The binder covers a mostly helical patch on the tail protein of Jamesmcgillvirus, along with the loops on either side. This surface mixes hydrophobic side chains with several glutamates and glycine-containing loops whose backbone is open to contact.

Target sequence: MSTIMNLDDLLEETMGSVEAAPEFCDPETGVYDFELLKIKADVREIKDANKKAEAEKEGRPLKWPIFIMTYALNPVEVAEGNLPIKPGSLFSEDFSFTEQGKPYFKARIQAILAANGATQEEIDNMSYKEMLLATEGTGLKGRMNITRTTYKRDDKEYTNHRVSNVVAIPQ

Starting minibinder, 85 residues: SSSSGGRSSAKERELAEALIRTINRLMRESDDGQQVIKLLLIKVKLIRMLSADNVDIEEIRRILRDLKREVNDPEIRELLRIAMQ

All structures and outcomes here come from a structural model, so they are plausible predictions that have not been checked by experiment.

At the start, binder helix 2 supplies most of the interface. Its Val36, Ile37, Leu40, Val44 and Ile47 form a hydrophobic face, while Lys43 and Arg48 hydrogen-bond to the target backbone. Met27, on helix 1, rests against target Thr138. All mutations are in the binder.

## Variant 1: D31E+Q34E+R48K+S51E

Binder Arg48 forms a salt bridge with target Glu130 and hydrogen-bonds to the Asn125 backbone. Loop residue Asp31 and helix 2 residues Gln34 and Ser51 only graze target Lys141, Asn116 and Lys129, respectively.

This set weakens predicted affinity, so the starting design remains the current lead. The model cannot place the variant with confidence. Lysine keeps the charge at 48 but may not bridge two partners as arginine's guanidinium does.

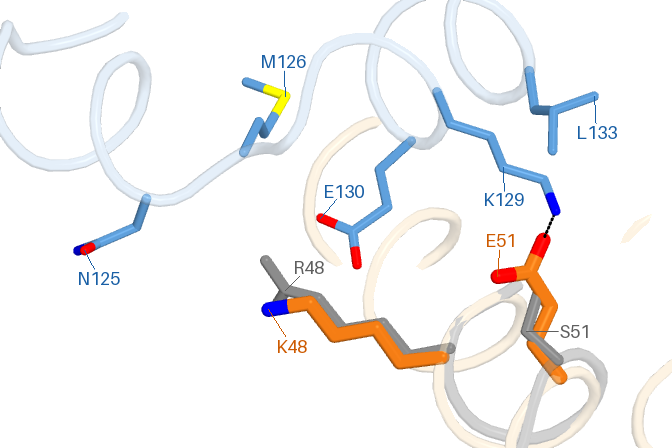
R48K+S51E, with old side chains in gray, new ones in orange and target residues, including Asn125, Lys129 and Glu130, in blue. Throughout, dashed lines are the polar contacts of just the one model drawn; the text counts only contacts that most of the models share.

## Variant 2: R28Q+I37K+I47F

On helix 1, Arg28 brushes target Gly137. Binder Ile37 sits against target Leu113, Asn116 and Ala118, and binder Ile47 against Leu133 and Ala134.

Per the model, the combination probably impairs recognition. No reliable pose emerges, but a charge beside Leu113 or a bulky ring at 47 could be responsible.

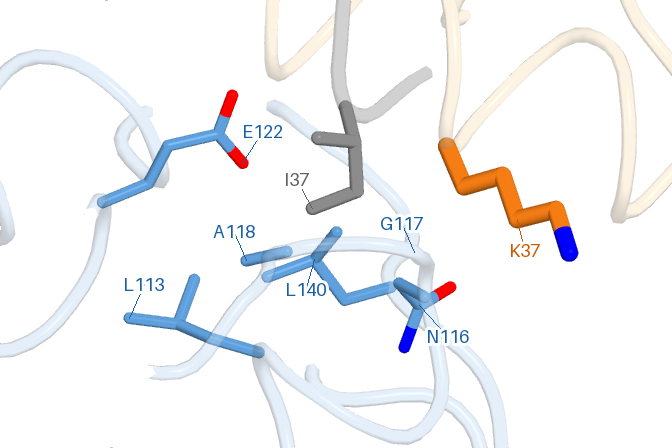
I37K beside target Leu113, Asn116 and Ala118.

## Variant 3: V36E+K43G+V44L+I47M

Along helix 2, Val36 contacts target Gly139 and Leu140, Lys43 bonds to the backbone of target Ala134, Val44 meets target Met126 and Glu130, and Ile47 covers target Leu133 and Ala134.

Compared with the current lead, modelled binding is worse, and the docking is uncertain. Glycine removes a hydrogen-bonding side chain and tends to loosen helices, while Glu36 brings charge to a nonpolar contact. Either may hurt.

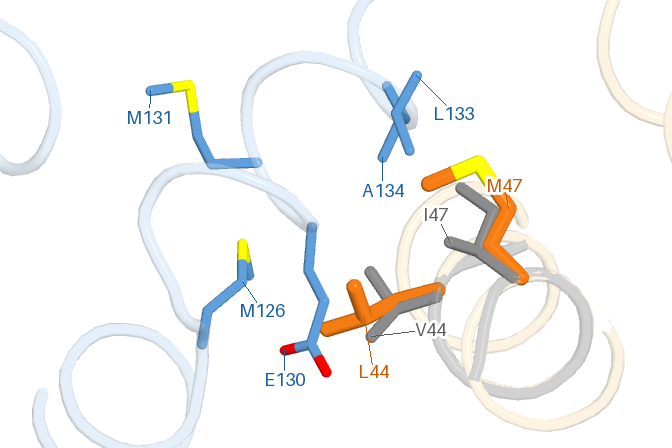
V44L+I47M, overlaid on the earlier design's pose, near target Met126, Glu130, Leu133 and Ala134.

## Variant 4: L40F+L41R+S51M

In the middle of helix 2, Leu40 lies on target Met126 and Ala134, and Leu41 on the acidic target Glu122. Further along, Ser51 hardly reaches the target.

Predicted affinity rises sharply, and this becomes the current lead. Phe40 keeps leucine's partners and adds target Leu113, Arg41 forms a salt bridge with Glu122, and Met51 spreads over target Lys129, Glu130 and Leu133. Binder Arg28 also gains a hydrogen bond to the target Gly137 backbone, although Ile37 lets go of Leu113. Fuller packing and charge pairing probably both help, but their shares cannot be separated.

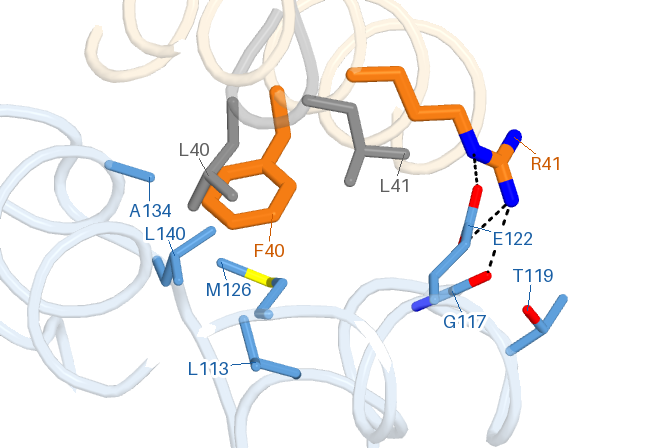
L40F+L41R with target Leu113, Glu122, Met126 and Ala134.

## Variant 5: I37E+I47P

Binder Ile37 now rests on target Gly117 and Ala118, while Ile47 still covers target Leu133 and Ala134.

The pair greatly weakens computed affinity. Glu37 retains only Gly117. Pro47 keeps its site and adds target Glu130, but binder Phe40 loses target Met126 and Ala134. Proline lacks the backbone NH that a helix needs, so distortion may be pulling the ring out of place.

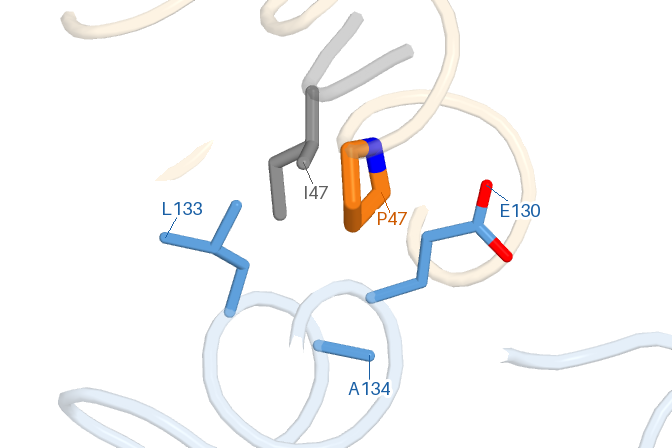
I47P against target Glu130, Leu133 and Ala134.

## Variant 6: I37V+F40I+R48G

Three binder side chains shrink: Ile37 on the target's Gly117 loop, Phe40 on target Leu113, Met126 and Ala134, and Arg48 at target Asn125 and Glu130.

The model suggests that recognition is badly impaired, and it offers no dependable pose. Glycine cannot make the salt bridge, and isoleucine probably cannot span the surface that the ring covers.

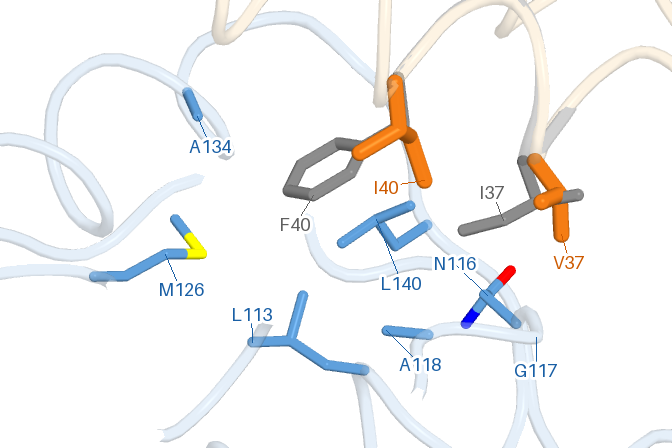
F40I+I37V, superimposed on the earlier pose, with target Leu113, Ala118, Met126 and Ala134.

## Variant 7: N24H+R28S+R41Q+I47N

From helix 1, Asn24 and Arg28 engage target Gly137, with Arg28 also touching Thr138. On helix 2, Arg41 pairs with target Glu122, and Ile47 lies on target Leu133 and Ala134.

Against the current lead, predicted binding is far worse. With no trustworthy placement, I can only infer that neutral Gln41 gives up the charge pair, Ser28 is too short for the loop, and polar Asn47 suits its hydrophobic site poorly.

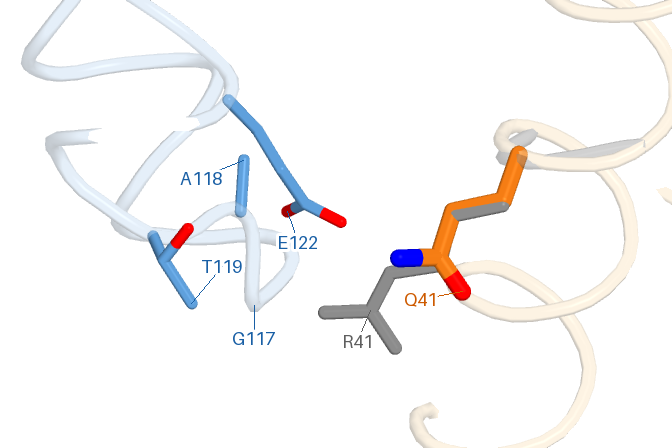
R41Q, laid over the earlier pose, near target Ala118, Thr119 and Glu122.

## Variant 8: G33Y+R41G+I47Y

Gly33, early in binder helix 2, just skims target Asn116. The other mutations replace the partners of target Glu122 and of Leu133 and Ala134.

Expected affinity is well down, and the binding mode is unresolved. The salt bridge cannot survive, and two new tyrosines may crowd the interface.

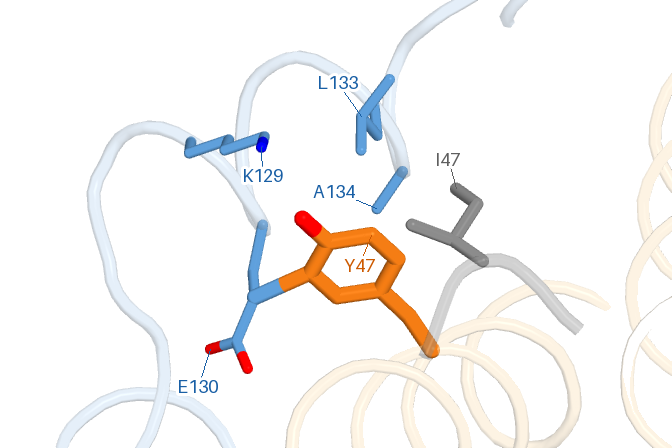
I47Y next to target Lys129, Glu130, Leu133 and Ala134.

## Variant 9: R41P+K43M+R48P

Binder Arg41 and Arg48 pair with target Glu122 and Glu130, while Lys43 hydrogen-bonds to the target backbone at Ala134 and Glu136.

These mutations severely weaken predicted affinity, leaving no convincing complex. None of the new side chains can make those polar interactions, and two prolines probably disrupt helix 2 itself.

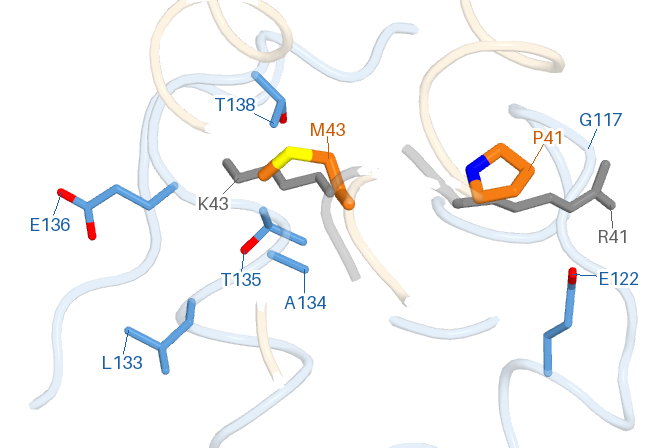
K43M+R41P, placed on the earlier pose, with target Glu122, Ala134 and Glu136.

## Variant 10: M27N+I37Y+R41H+R48L

Binder Met27 touches target Thr138, Ile37 touches target Gly117 and Ala118, and the two arginines hold their glutamates.

Per the model, recognition probably suffers heavily. The pose is too uncertain to read, but leucine and a mostly neutral histidine are unlikely substitutes for two positive charges on an acidic surface.

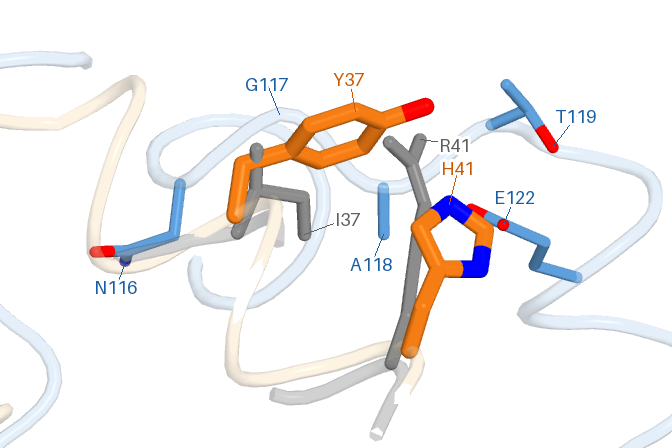
I37Y+R41H, overlaid on the earlier pose, beside target Gly117, Ala118 and Glu122.

## Variant 11: Q35E+V36A+M51S+I60V

Binder Met51 covers target Lys129, Glu130 and Leu133, and Val36 lightly touches target Asn116 and Leu140. Gln35 on helix 2 and Ile60 on helix 3 make no consistent contact.

Modelled binding is judged far worse than the current lead's. Ser51 has no stable contact, Ala36 only grazes Asn116, and the other two still have no partner. Losing methionine's packing is the clearest explanation, though effects on the binder's fold are also possible.

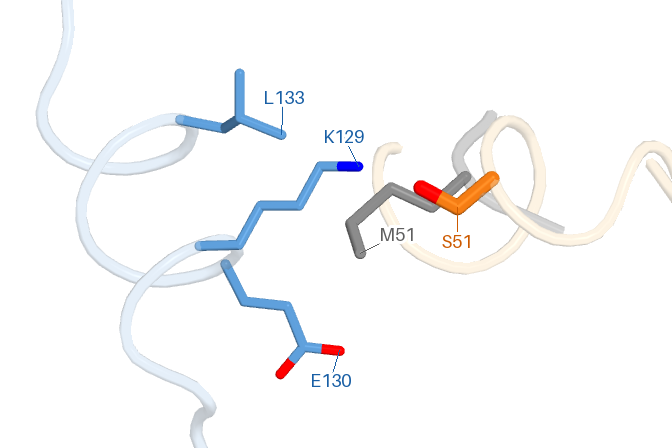
M51S opposite target Lys129, Glu130 and Leu133.

## Variant 12: K38R+R41F

On helix 2, Lys38 has no regular target partner, whereas Arg41 is salt-bridged to target Glu122.

Predicted affinity goes up, and both mutations enter the current lead. Phe41 lies against target Ala118, Glu122 and Met126, while Arg38 stays unengaged. Binder Ile37 regains target Leu113, and Phe40 picks up target Thr135. Broader nonpolar packing appears to outweigh the lost salt bridge, plausibly because exposed charge pairs compete with water.

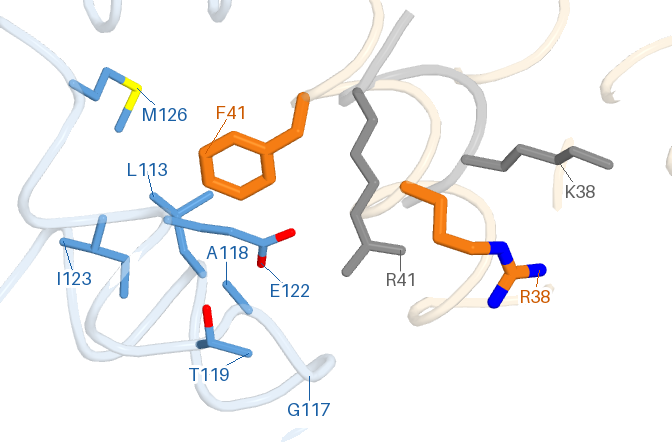
R41F+K38R with target Ala118, Glu122 and Met126.

## Variant 13: R7K+F41R

Arg7 sits in a binder loop without lasting target contact. Phe41, which spans target Ala118, Glu122 and Met126, returns to arginine.

This pair weakens computed affinity by a wide margin. The Glu122 salt bridge returns, but the ring's packing goes, as do the contacts of binder Ile37 with target Leu113 and binder Phe40 with target Thr135. Position 41 is the likelier cause, although it is not changed alone.

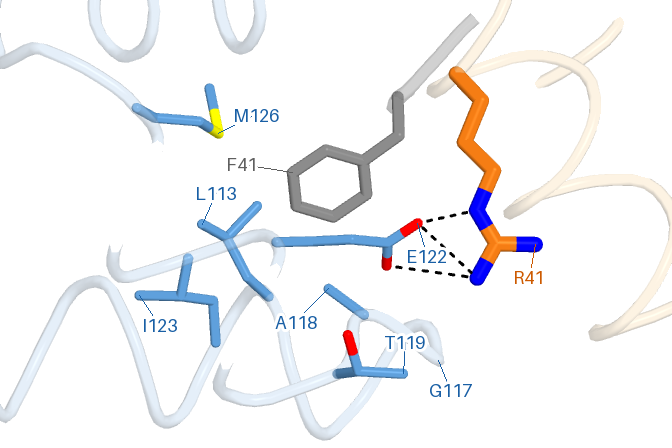
F41R among target Ala118, Glu122 and Met126.

## Variant 14: I37M+F41R+I47V+I57L

The same ring is removed in different company. Binder Ile37 contacts target Leu113, Asn116 and Ala118, Ile47 contacts target Leu133 and Ala134, and Ile57 on helix 3 has no steady partner.

Per the model, this set probably enhances recognition, and it becomes the current lead. Met37 lies along target Asn116, Gly117 and Ala118, and Arg41 both packs against and salt-bridges to Glu122. Val47 keeps only Leu133, and Leu57 remains unengaged. Binder Lys43 gains target Thr138, and Met51 gains target Leu133.

Flexible Met37 and smaller Val47 may let the helix settle differently. Still, the contacts do not fully explain the contrast with variant 13.

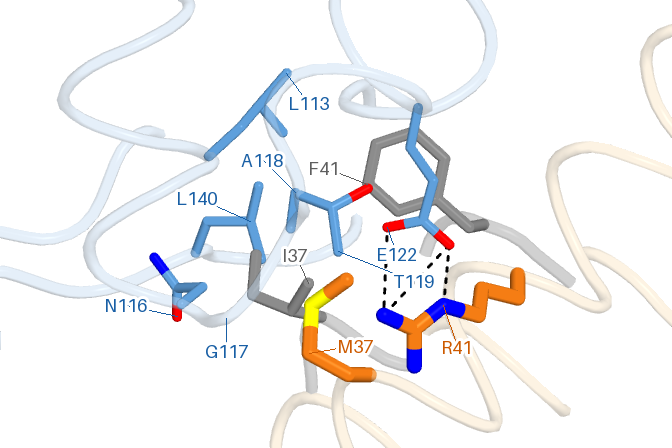
I37M+F41R along target Asn116, Gly117, Ala118 and Glu122.

## Variant 15: N24H+R28V+R41A+V47M

Binder Asn24 and Arg28 hold the target loop around Gly137, Arg41 pairs with target Glu122, and Val47 touches target Leu133.

Set against the current lead, predicted binding is much worse, with no credible pose. Val28 cannot supply a side-chain hydrogen bond, and Ala41 offers neither charge nor broad packing, so two attachment points probably weaken together.

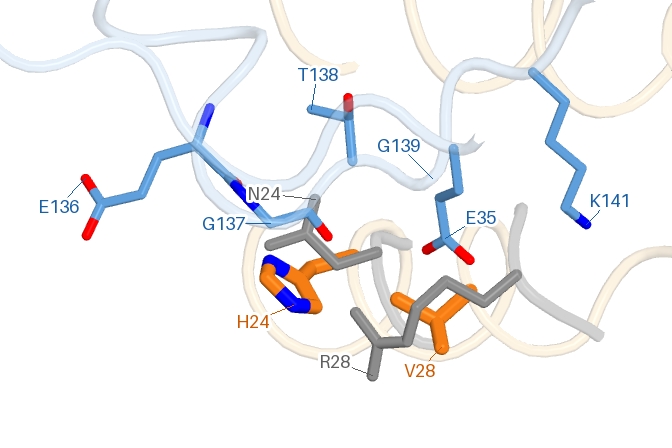
R28V+N24H near target Glu136, Gly137 and Thr138.

## The resulting design and its lessons

Variant 14 is the best overall, with a confidently modelled interface and far better predicted binding than the start. It carries I37M+K38R+L40F+L41R+I47V+S51M+I57L.

Final sequence: SSSSGGRSSAKERELAEALIRTINRLMRESDDGQQVMRLFRIKVKLVRMLMADNVDLEEIRRILRDLKREVNDPEIRELLRIAMQ

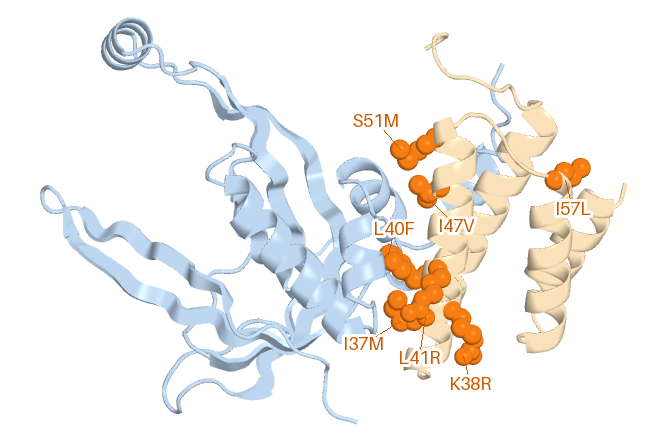
The whole final complex, with the target in pale blue, the binder in pale orange and side chains that differ from the start as orange spheres.

Since every variant combines mutations, preferences at single positions are inferences. The predictions favor a hydrophobic face on binder helix 2: phenylalanine at 40 for target Leu113 and Ala134, methionine at 51 for target Lys129, Glu130 and Leu133, methionine or isoleucine at 37, and a compact valine or isoleucine at 47. Position 41 takes either phenylalanine for packing or arginine for target Glu122, apparently depending on its neighbors.

Around that face, they favor long, basic binder side chains: Arg48 for target Glu130 and the Asn125 backbone, Lys43 for the target backbone at Ala134 and Glu136, and Arg28 for the target Gly137 backbone. They disfavor combinations that put proline or glycine into helix 2, charge at 37, an aromatic or polar residue at 47, or a small one at 41 or 51, as well as those that replace Arg28, Lys43 or Arg48.